The target is a YjbQ family protein from Thermoprotei.

Target sequence: MPNVLEIPMKGEYDVYDITHEISKYAKENNVQNGIIIVYSKDPLVRFITIEYDADLLLDFKKLLSEIAGDNRFLKASILSPSITIPVINGRLELGSFQQIVVLDLNEREGTRKICFLAVEY

Starting minibinder sequence: SKELREEIRSLVEELGDNPLYMVNEAKEILEAPDSVYSDEDLRRMISQLKFAVKSAKEYGGKVKLINN

Backbone model:
Amino acid sequence: MPNVLEIPMKGEYDVYDITHEISKYAKENNVQNGIIIVYSKDPLVRFITIEYDADLLLDFKKLLSEIAGDNRFLKASILSPSITIPVINGRLELGSFQQIVVLDLNEREGTRKICFLAVEY
Amino acid sequence: SKELREEIRSLVEELGDNPLYMVNEAKEILEAPDSVYSDEDLRRMISQLKFAVKSAKEYGGKVKLINN
């Protein structure tokens, strides 16, 4: 019943696609129909649903700076500290070409902790 | 196009046994009739697979799911 994902991330807008880890968690916990809550207590770890594409993610980083300037905590405040993923018949309900991506707004490298919680119905 | 589909196939092979979630979508694209996915869809998948290959090389084996 694992419920914490540890990712050694580089900080400074590093990204990682965690969709597989969420799917693995759902499978290992026999979540057939329900939801998975993905969250982090780190105030500078955030989540987005986006194409895992180098150009798009670079443009996303630029957009974030245009909206929020240079303050990393302000950038974090307009992003999601958690996401909820429906599971239907054992499959994650994602849109086409969409991945769940962790964004690391911390200044320095370090291990980020991401929590999973399943609610079945 | 056949050329774009072959590139997708090659990138999936490069990932090997890497259990990336997007590989499932790539395989569905390769198995679908040619009329289902446009060349733009194929290019979007190619772009994602290229970034996924780069990410896999960088993070290979370093991500751990821990029971608490």

All structures and binding effects described here are computed predictions, not measurements.

The first trial makes p.Pro19Asn + p.Phe51Leu in the binder, and as far as predicted binding goes, the pair is highly beneficial. Asn19 stays against target His20 and adds a hydrogen bond to target Asp17, while binder Leu20 takes over the backbone hydrogen bond to His20. Leu51 still meets target Tyr52, Asp53 and Ala54 but no longer reaches Val15 or Leu57. The new polar contact, an easier fit for the smaller side chain, or both may account for the gain. This variant becomes the parent, the design that trials build on until one beats it.

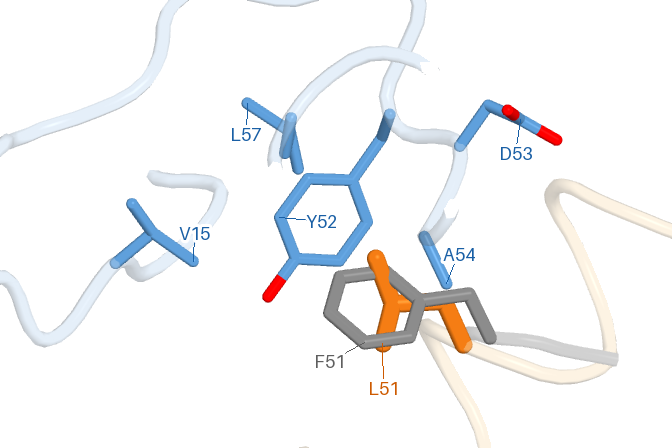
Binder p.Phe51Leu beside target Tyr52, Asp53 and Ala54, with the old side chain gray, the new one orange and target residues blue. Throughout, dashed lines are the polar contacts of just the one model drawn; the text goes by what most predictions agree on, which may be fewer bonds.

With p.Leu51Lys + p.Tyr59Phe + p.Lys64Glu, the modelled interaction loses a great deal of strength against the parent. No reliable bound arrangement emerges. Possible causes include placing a charge where leucine lay against target Tyr52 and Ala54, and removing the hydroxyl that lets binder Tyr59 hydrogen-bond to target Asp14.

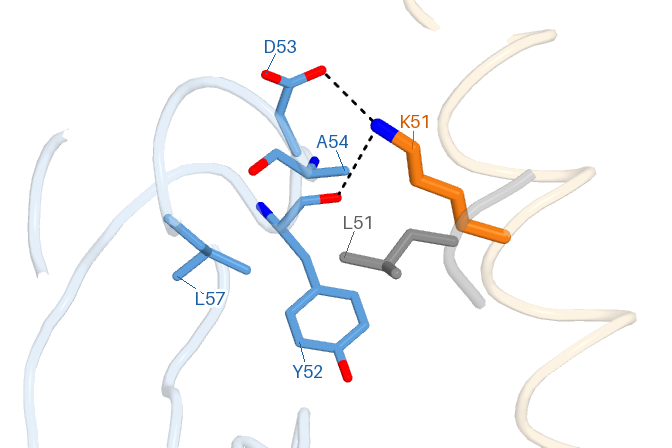
Binder p.Leu51Lys near target Tyr52, Asp53, Ala54 and Leu57.

After p.Arg44Leu + p.Lys62Phe, predicted binding deteriorates sharply, and the binder cannot be placed with confidence. In the parent, Arg44 forms a salt bridge with target Glu51 and leans on target Phe97, while Lys62 touches target Pro8. Leucine cannot supply that charge pairing, which may be part of the cost.

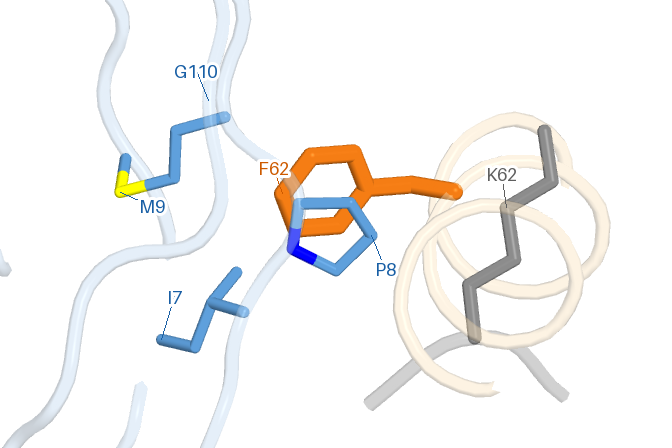
Binder p.Lys62Phe, laid onto the parent's pose, near target Ile7, Pro8 and Met9.

For target binding, p.Arg44Tyr + p.Tyr59Glu is predicted to be very detrimental. Without a trustworthy complex, only the parent's contacts offer clues. The charged partner of target Glu51 is again removed, and a ring that rested on target Ile7 and Tyr16 becomes an acid that nearby Asp14 could repel.

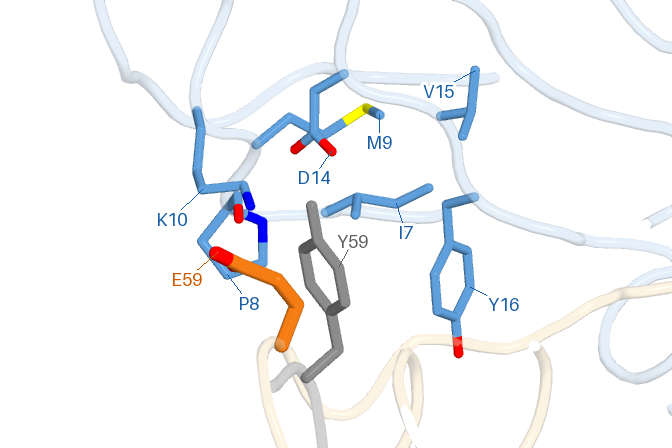
Binder p.Tyr59Glu, laid onto the parent's pose, near target Ile7, Asp14 and Tyr16.

The p.Asn19Phe + p.Leu51Phe + p.Leu65Gln variant makes a far weaker computed interaction than the parent. Phe19 touches target Tyr16 and Asp17 but gives up the hydrogen bond, and Phe51 recovers its original contacts. Gln65 leaves target Leu5, Tyr25 and Phe116 and hydrogen-bonds to target Glu28, plausibly a poor trade for hydrophobic packing.

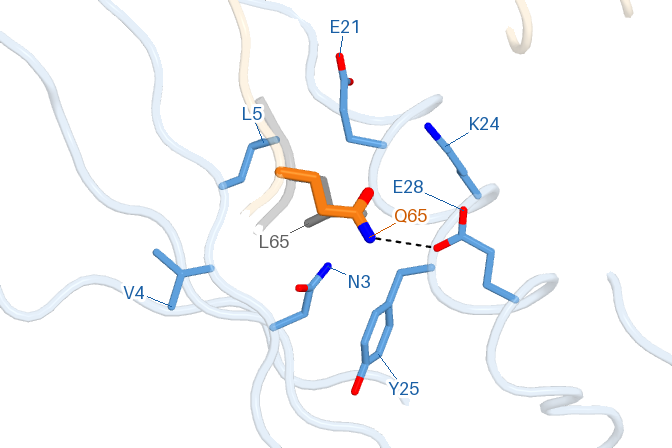
Binder p.Leu65Gln among target Asn3, Leu5, Tyr25 and Glu28.

Expected binding deteriorates after p.Leu51Tyr + p.Val63Ile + p.Lys64Trp. Tyr51 reaches target Val15 and Leu57, as phenylalanine did, but loses Asp53. Ile63 keeps valine's neighbours, and Trp64 keeps the backbone pairing with target Glu6. That makes the ring at binder position 51 a reasonable suspect, though it is not tested alone.

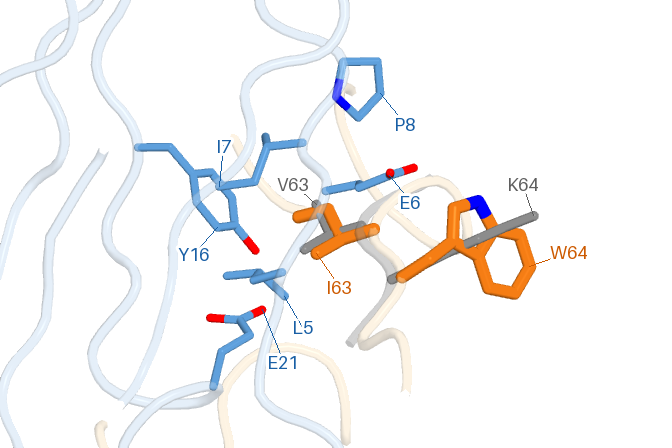
Binder p.Val63Ile + p.Lys64Trp beside target Leu5, Glu6, Ile7 and Tyr16.

As far as modelled binding goes, p.Asp17His + p.Tyr21Phe + p.Ser47Asn is beneficial. Phe21 keeps target Thr19 and Leu94 and exchanges Leu92 for Ser23 and Gln99, so dropping the hydroxyl may let the ring settle better. His17, like the aspartate, only grazes target His20, and Asn47 preserves the hydrogen bond to target Asp53. Elsewhere, binder Gln48 switches its hydrogen bonding from target Glu51 and Gln99 to the Tyr52 backbone. All three mutations carry forward in the new parent.

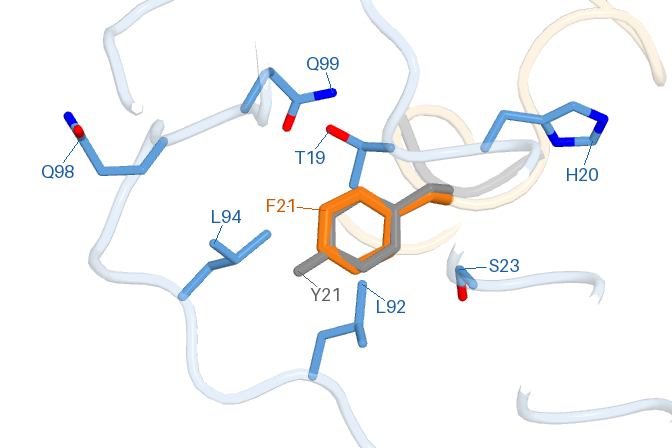
Binder p.Tyr21Phe among target Thr19, Ser23, Leu92, Leu94 and Gln99.

The predicted interaction of p.Leu20Arg + p.Phe21Ile + p.Ile66Trp falls far below the parent's in strength. Arg20 retains the contacts with target His20, but Ile21 no longer reaches target Leu94 or Gln99, suggesting that a short, branched side chain fills this site poorly. Trp66 keeps its backbone bond to target Val4 while its packing moves from target Glu6 to Val4.

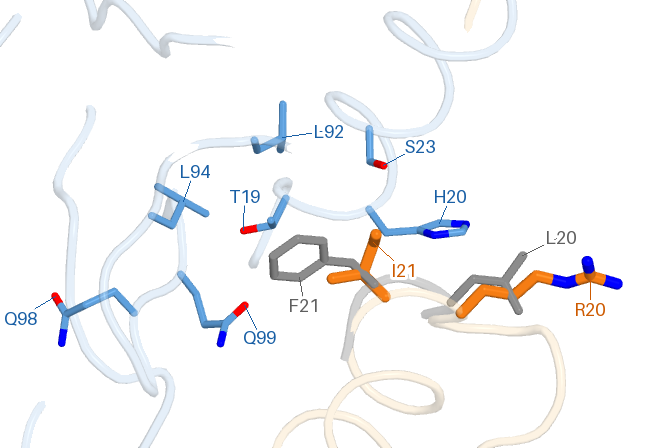
Binder p.Leu20Arg + p.Phe21Ile near target Thr19, His20, Ser23 and Leu94.

After p.Val63Ile + p.Asn68Gln, computed binding declines. Ile63 trades target Glu21 for Leu5. Binder Asn68 touched target Met1 and hydrogen-bonded to Pro2 and Asn3, whereas Gln68 simply rests on target Val4. One extra methylene may be enough to misalign those bonds at the start of the target chain.

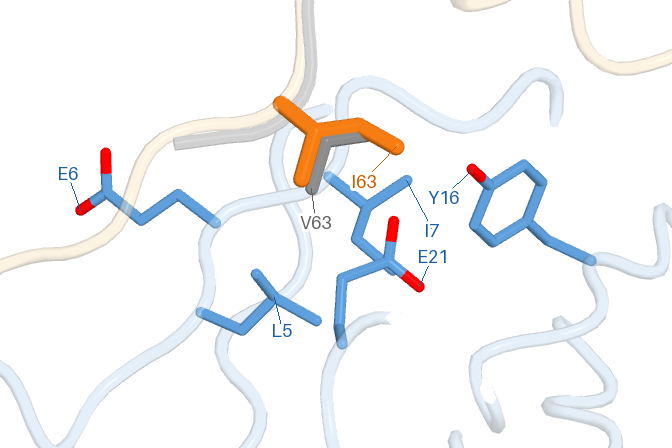
Binder p.Val63Ile beside target Leu5, Ile7, Tyr16 and Glu21.

The combination p.Ile29Met + p.Ala52Tyr + p.Leu65Lys is highly detrimental to predicted binding. Its placement is too uncertain to read contacts from. Lysine brings a charge to where leucine met target Leu5 and Phe116, tyrosine might crowd the spot beside target Tyr52, and methionine replaces a partner of target Phe97.

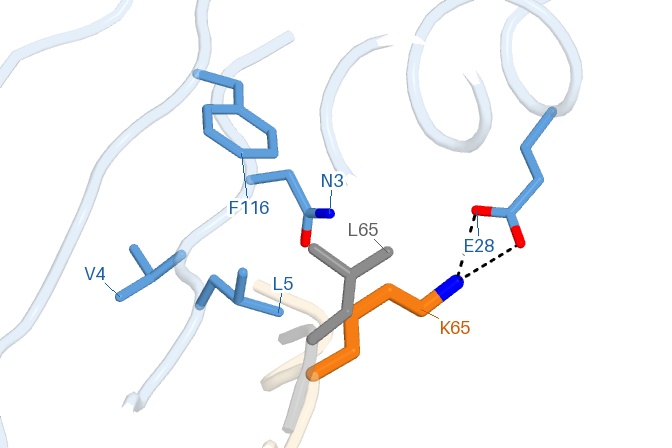
Binder p.Leu65Lys near target Leu5, Glu28 and Phe116.

With p.Arg44Lys + p.Glu58Ser + p.Asn68Val, the modelled interaction loses strength against the parent. Lys44 still lies against target Glu51 and Phe97 but, despite its charge, makes no salt bridge. Ser58 loses the bridge to target Lys10, and Val68 swaps the terminal hydrogen bonds for contact with target Val4. Any of these polar losses could contribute.

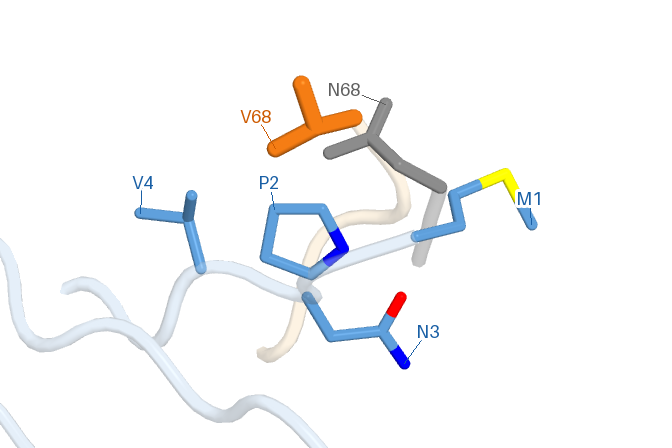
Binder p.Asn68Val beside target Met1, Pro2, Asn3 and Val4.

Predicted binding drops steeply after p.Phe21Met + p.Ile66Asp. Met21, like isoleucine before it, touches target Thr19, His20 and Ser23 but misses Leu94 and Gln99, which adds to the case for a ring here. Asp66 retains the backbone bond to target Val4 but puts a probably unwelcome negative charge next to target Glu6.

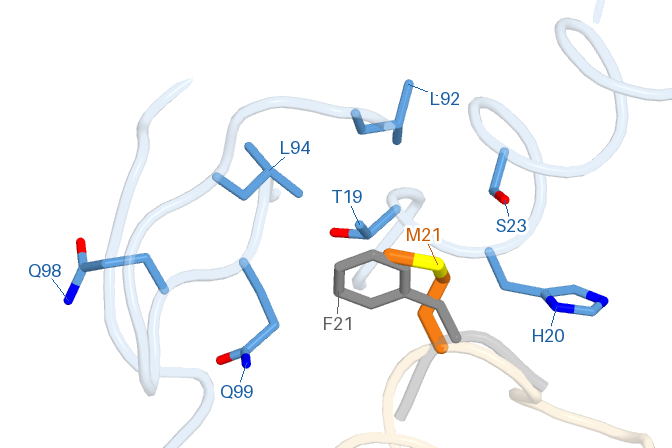
Binder p.Phe21Met among target Thr19, His20, Ser23, Leu94 and Gln99.

In terms of expected binding, p.Glu25Trp + p.Glu58Asp is detrimental. Trp25 settles on target Ser96 and Phe97, where glutamate made little contact, but binder Met45 loses its hold on Phe97. The shorter Asp58 keeps the salt bridge to target Lys10 without the packing, and binder Lys54 now sits near that same positive charge. These costs may outweigh the added ring.

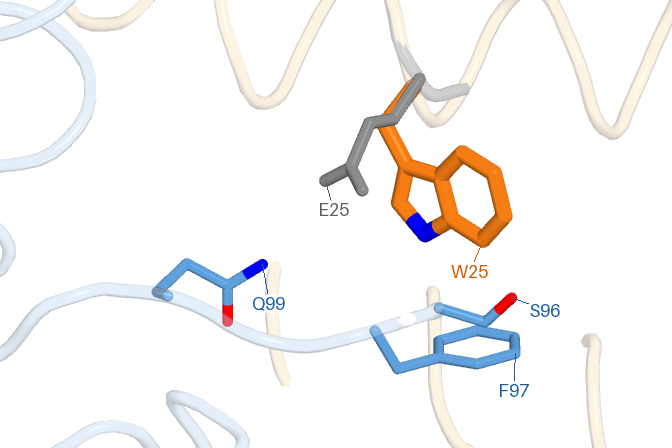
Binder p.Glu25Trp beside target Ser96, Phe97 and Gln99.

The p.Asn18Ser + p.Ser55Phe + p.Leu65Tyr variant is computed to interact much more weakly than the parent. Binder position 18 remains peripheral, and Phe55 gains fuller contact with target Tyr16. Tyr65 keeps target Leu5 but leaves Phe116 for Met1 and Pro2, while binder Phe21 loses target Ser23 and Gln99. The added bulk may shift how the binder sits.

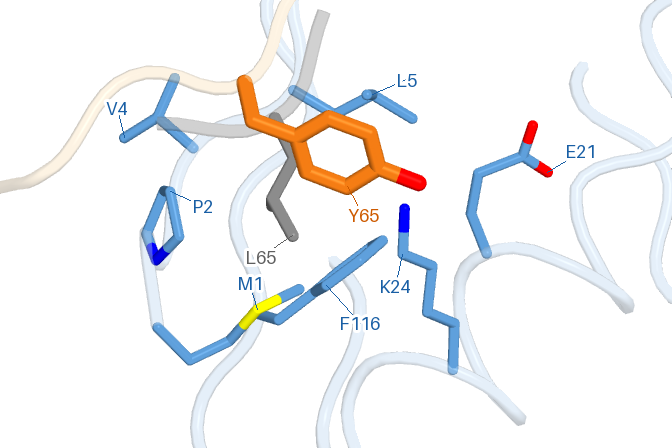
Binder p.Leu65Tyr among target Met1, Pro2, Leu5 and Phe116.

After p.Lys62Leu + p.Leu65Glu, modelled binding deteriorates greatly. Leu62 touches target Pro8 as lysine did, which points toward the other mutation. Glu65 abandons target Leu5 and Phe116 and forms a salt bridge with target Lys24, but also approaches the like-charged Glu28. The bridge seems a poor substitute for leucine's hydrophobic fit.

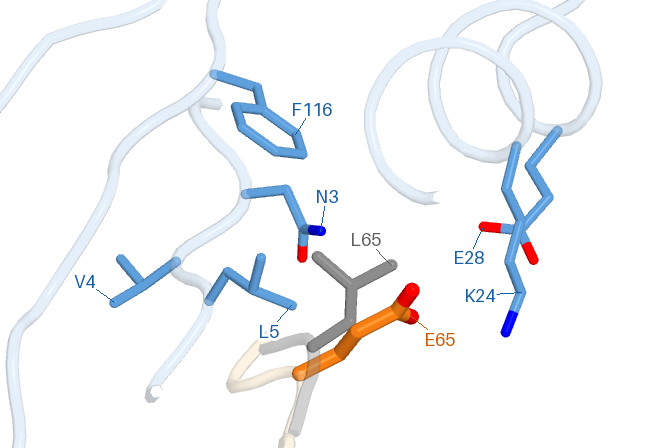
Binder p.Leu65Glu near target Leu5, Lys24, Glu28 and Phe116.

For predicted binding, p.Leu20Gln + p.Met22Gln + p.Asp41Leu is strongly detrimental. Gln20 holds only the backbone bond to target His20, and Gln22 loses methionine's packing against target Tyr52 and Gln99. Binder Asn19 and Phe21 also lose contacts. Leu41 gains target Phe97, apparently too little to offset making two hydrophobic contacts polar.

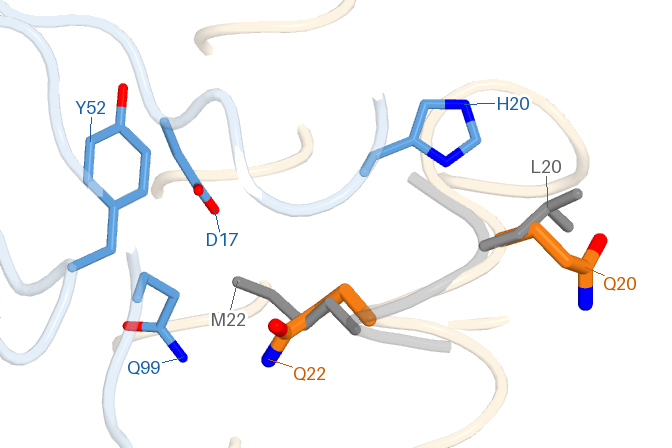
Binder p.Leu20Gln + p.Met22Gln beside target Asp17, His20, Tyr52 and Gln99.

With p.Glu25Asp + p.Gln48Ile + p.Ala52Tyr, the predicted interaction is far weaker than the parent's, and no dependable complex results. Binder Gln48 lay against target Glu51, Tyr52 and Phe97, and isoleucine's side chain cannot reproduce its hydrogen bond to the Tyr52 backbone. Crowding by tyrosine at binder position 52 is again possible.

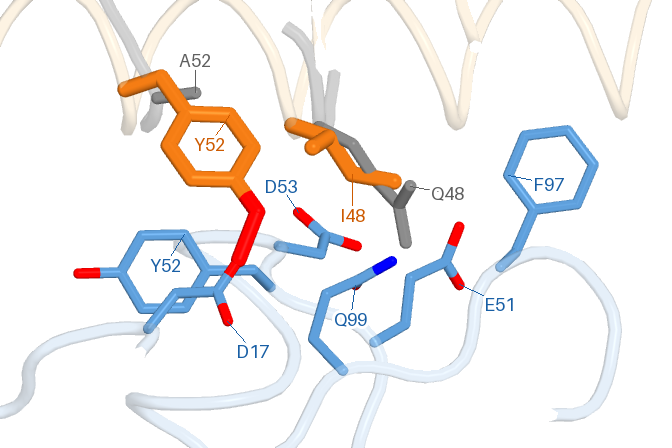
Binder p.Gln48Ile + p.Ala52Tyr near target Glu51, Tyr52, Asp53 and Phe97.

The best design overall carries p.Asp17His + p.Pro19Asn + p.Tyr21Phe + p.Ser47Asn + p.Phe51Leu and is predicted to bind far better than the start, with a confidently modelled interface.

Final sequence: SKELREEIRSLVEELGHNNLFMVNEAKEILEAPDSVYSDEDLRRMINQLKLAVKSAKEYGGKVKLINN

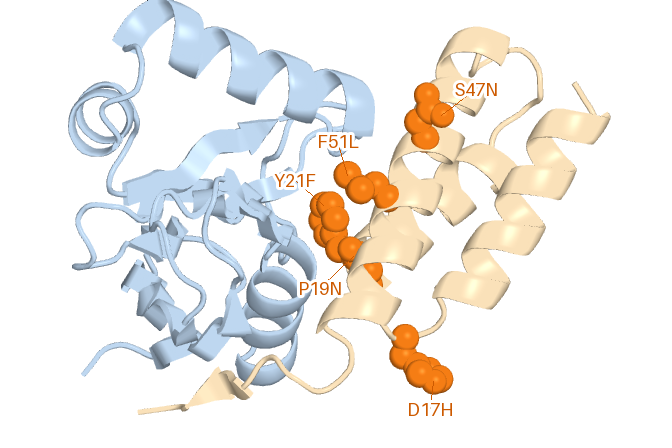
The final complex, with the target pale blue, the binder pale orange and side chains that differ from the start as orange spheres.

Because mutations always came in groups, this target's preferences are inferences. The predictions favor well-sized hydrophobic side chains on the binder: Phe21 against target Thr19, Leu94 and Gln99, Leu20 on target His20, Met22 and Leu51 around target Tyr52, and Tyr59 on target Ile7 and Tyr16. They also favor a strand that pairs binder positions 64 and 66 with the backbone of target Glu6 and Val4, setting binder Leu65 against target Leu5 and Phe116.

Around these, the favored polar pairings, binder first, are Asn19 with Asp17, Arg44 with Glu51, Asn47 with Asp53, Gln48 with the Tyr52 backbone, Glu58 with Lys10, and Asn68 with Pro2 and Asn3. On the binder, the predictions argue against losing the ring at 21, adding one at 51 or 52, placing polar or charged residues at 20, 22 or 65, and putting an acid at 59 or 66, where the target already has one nearby.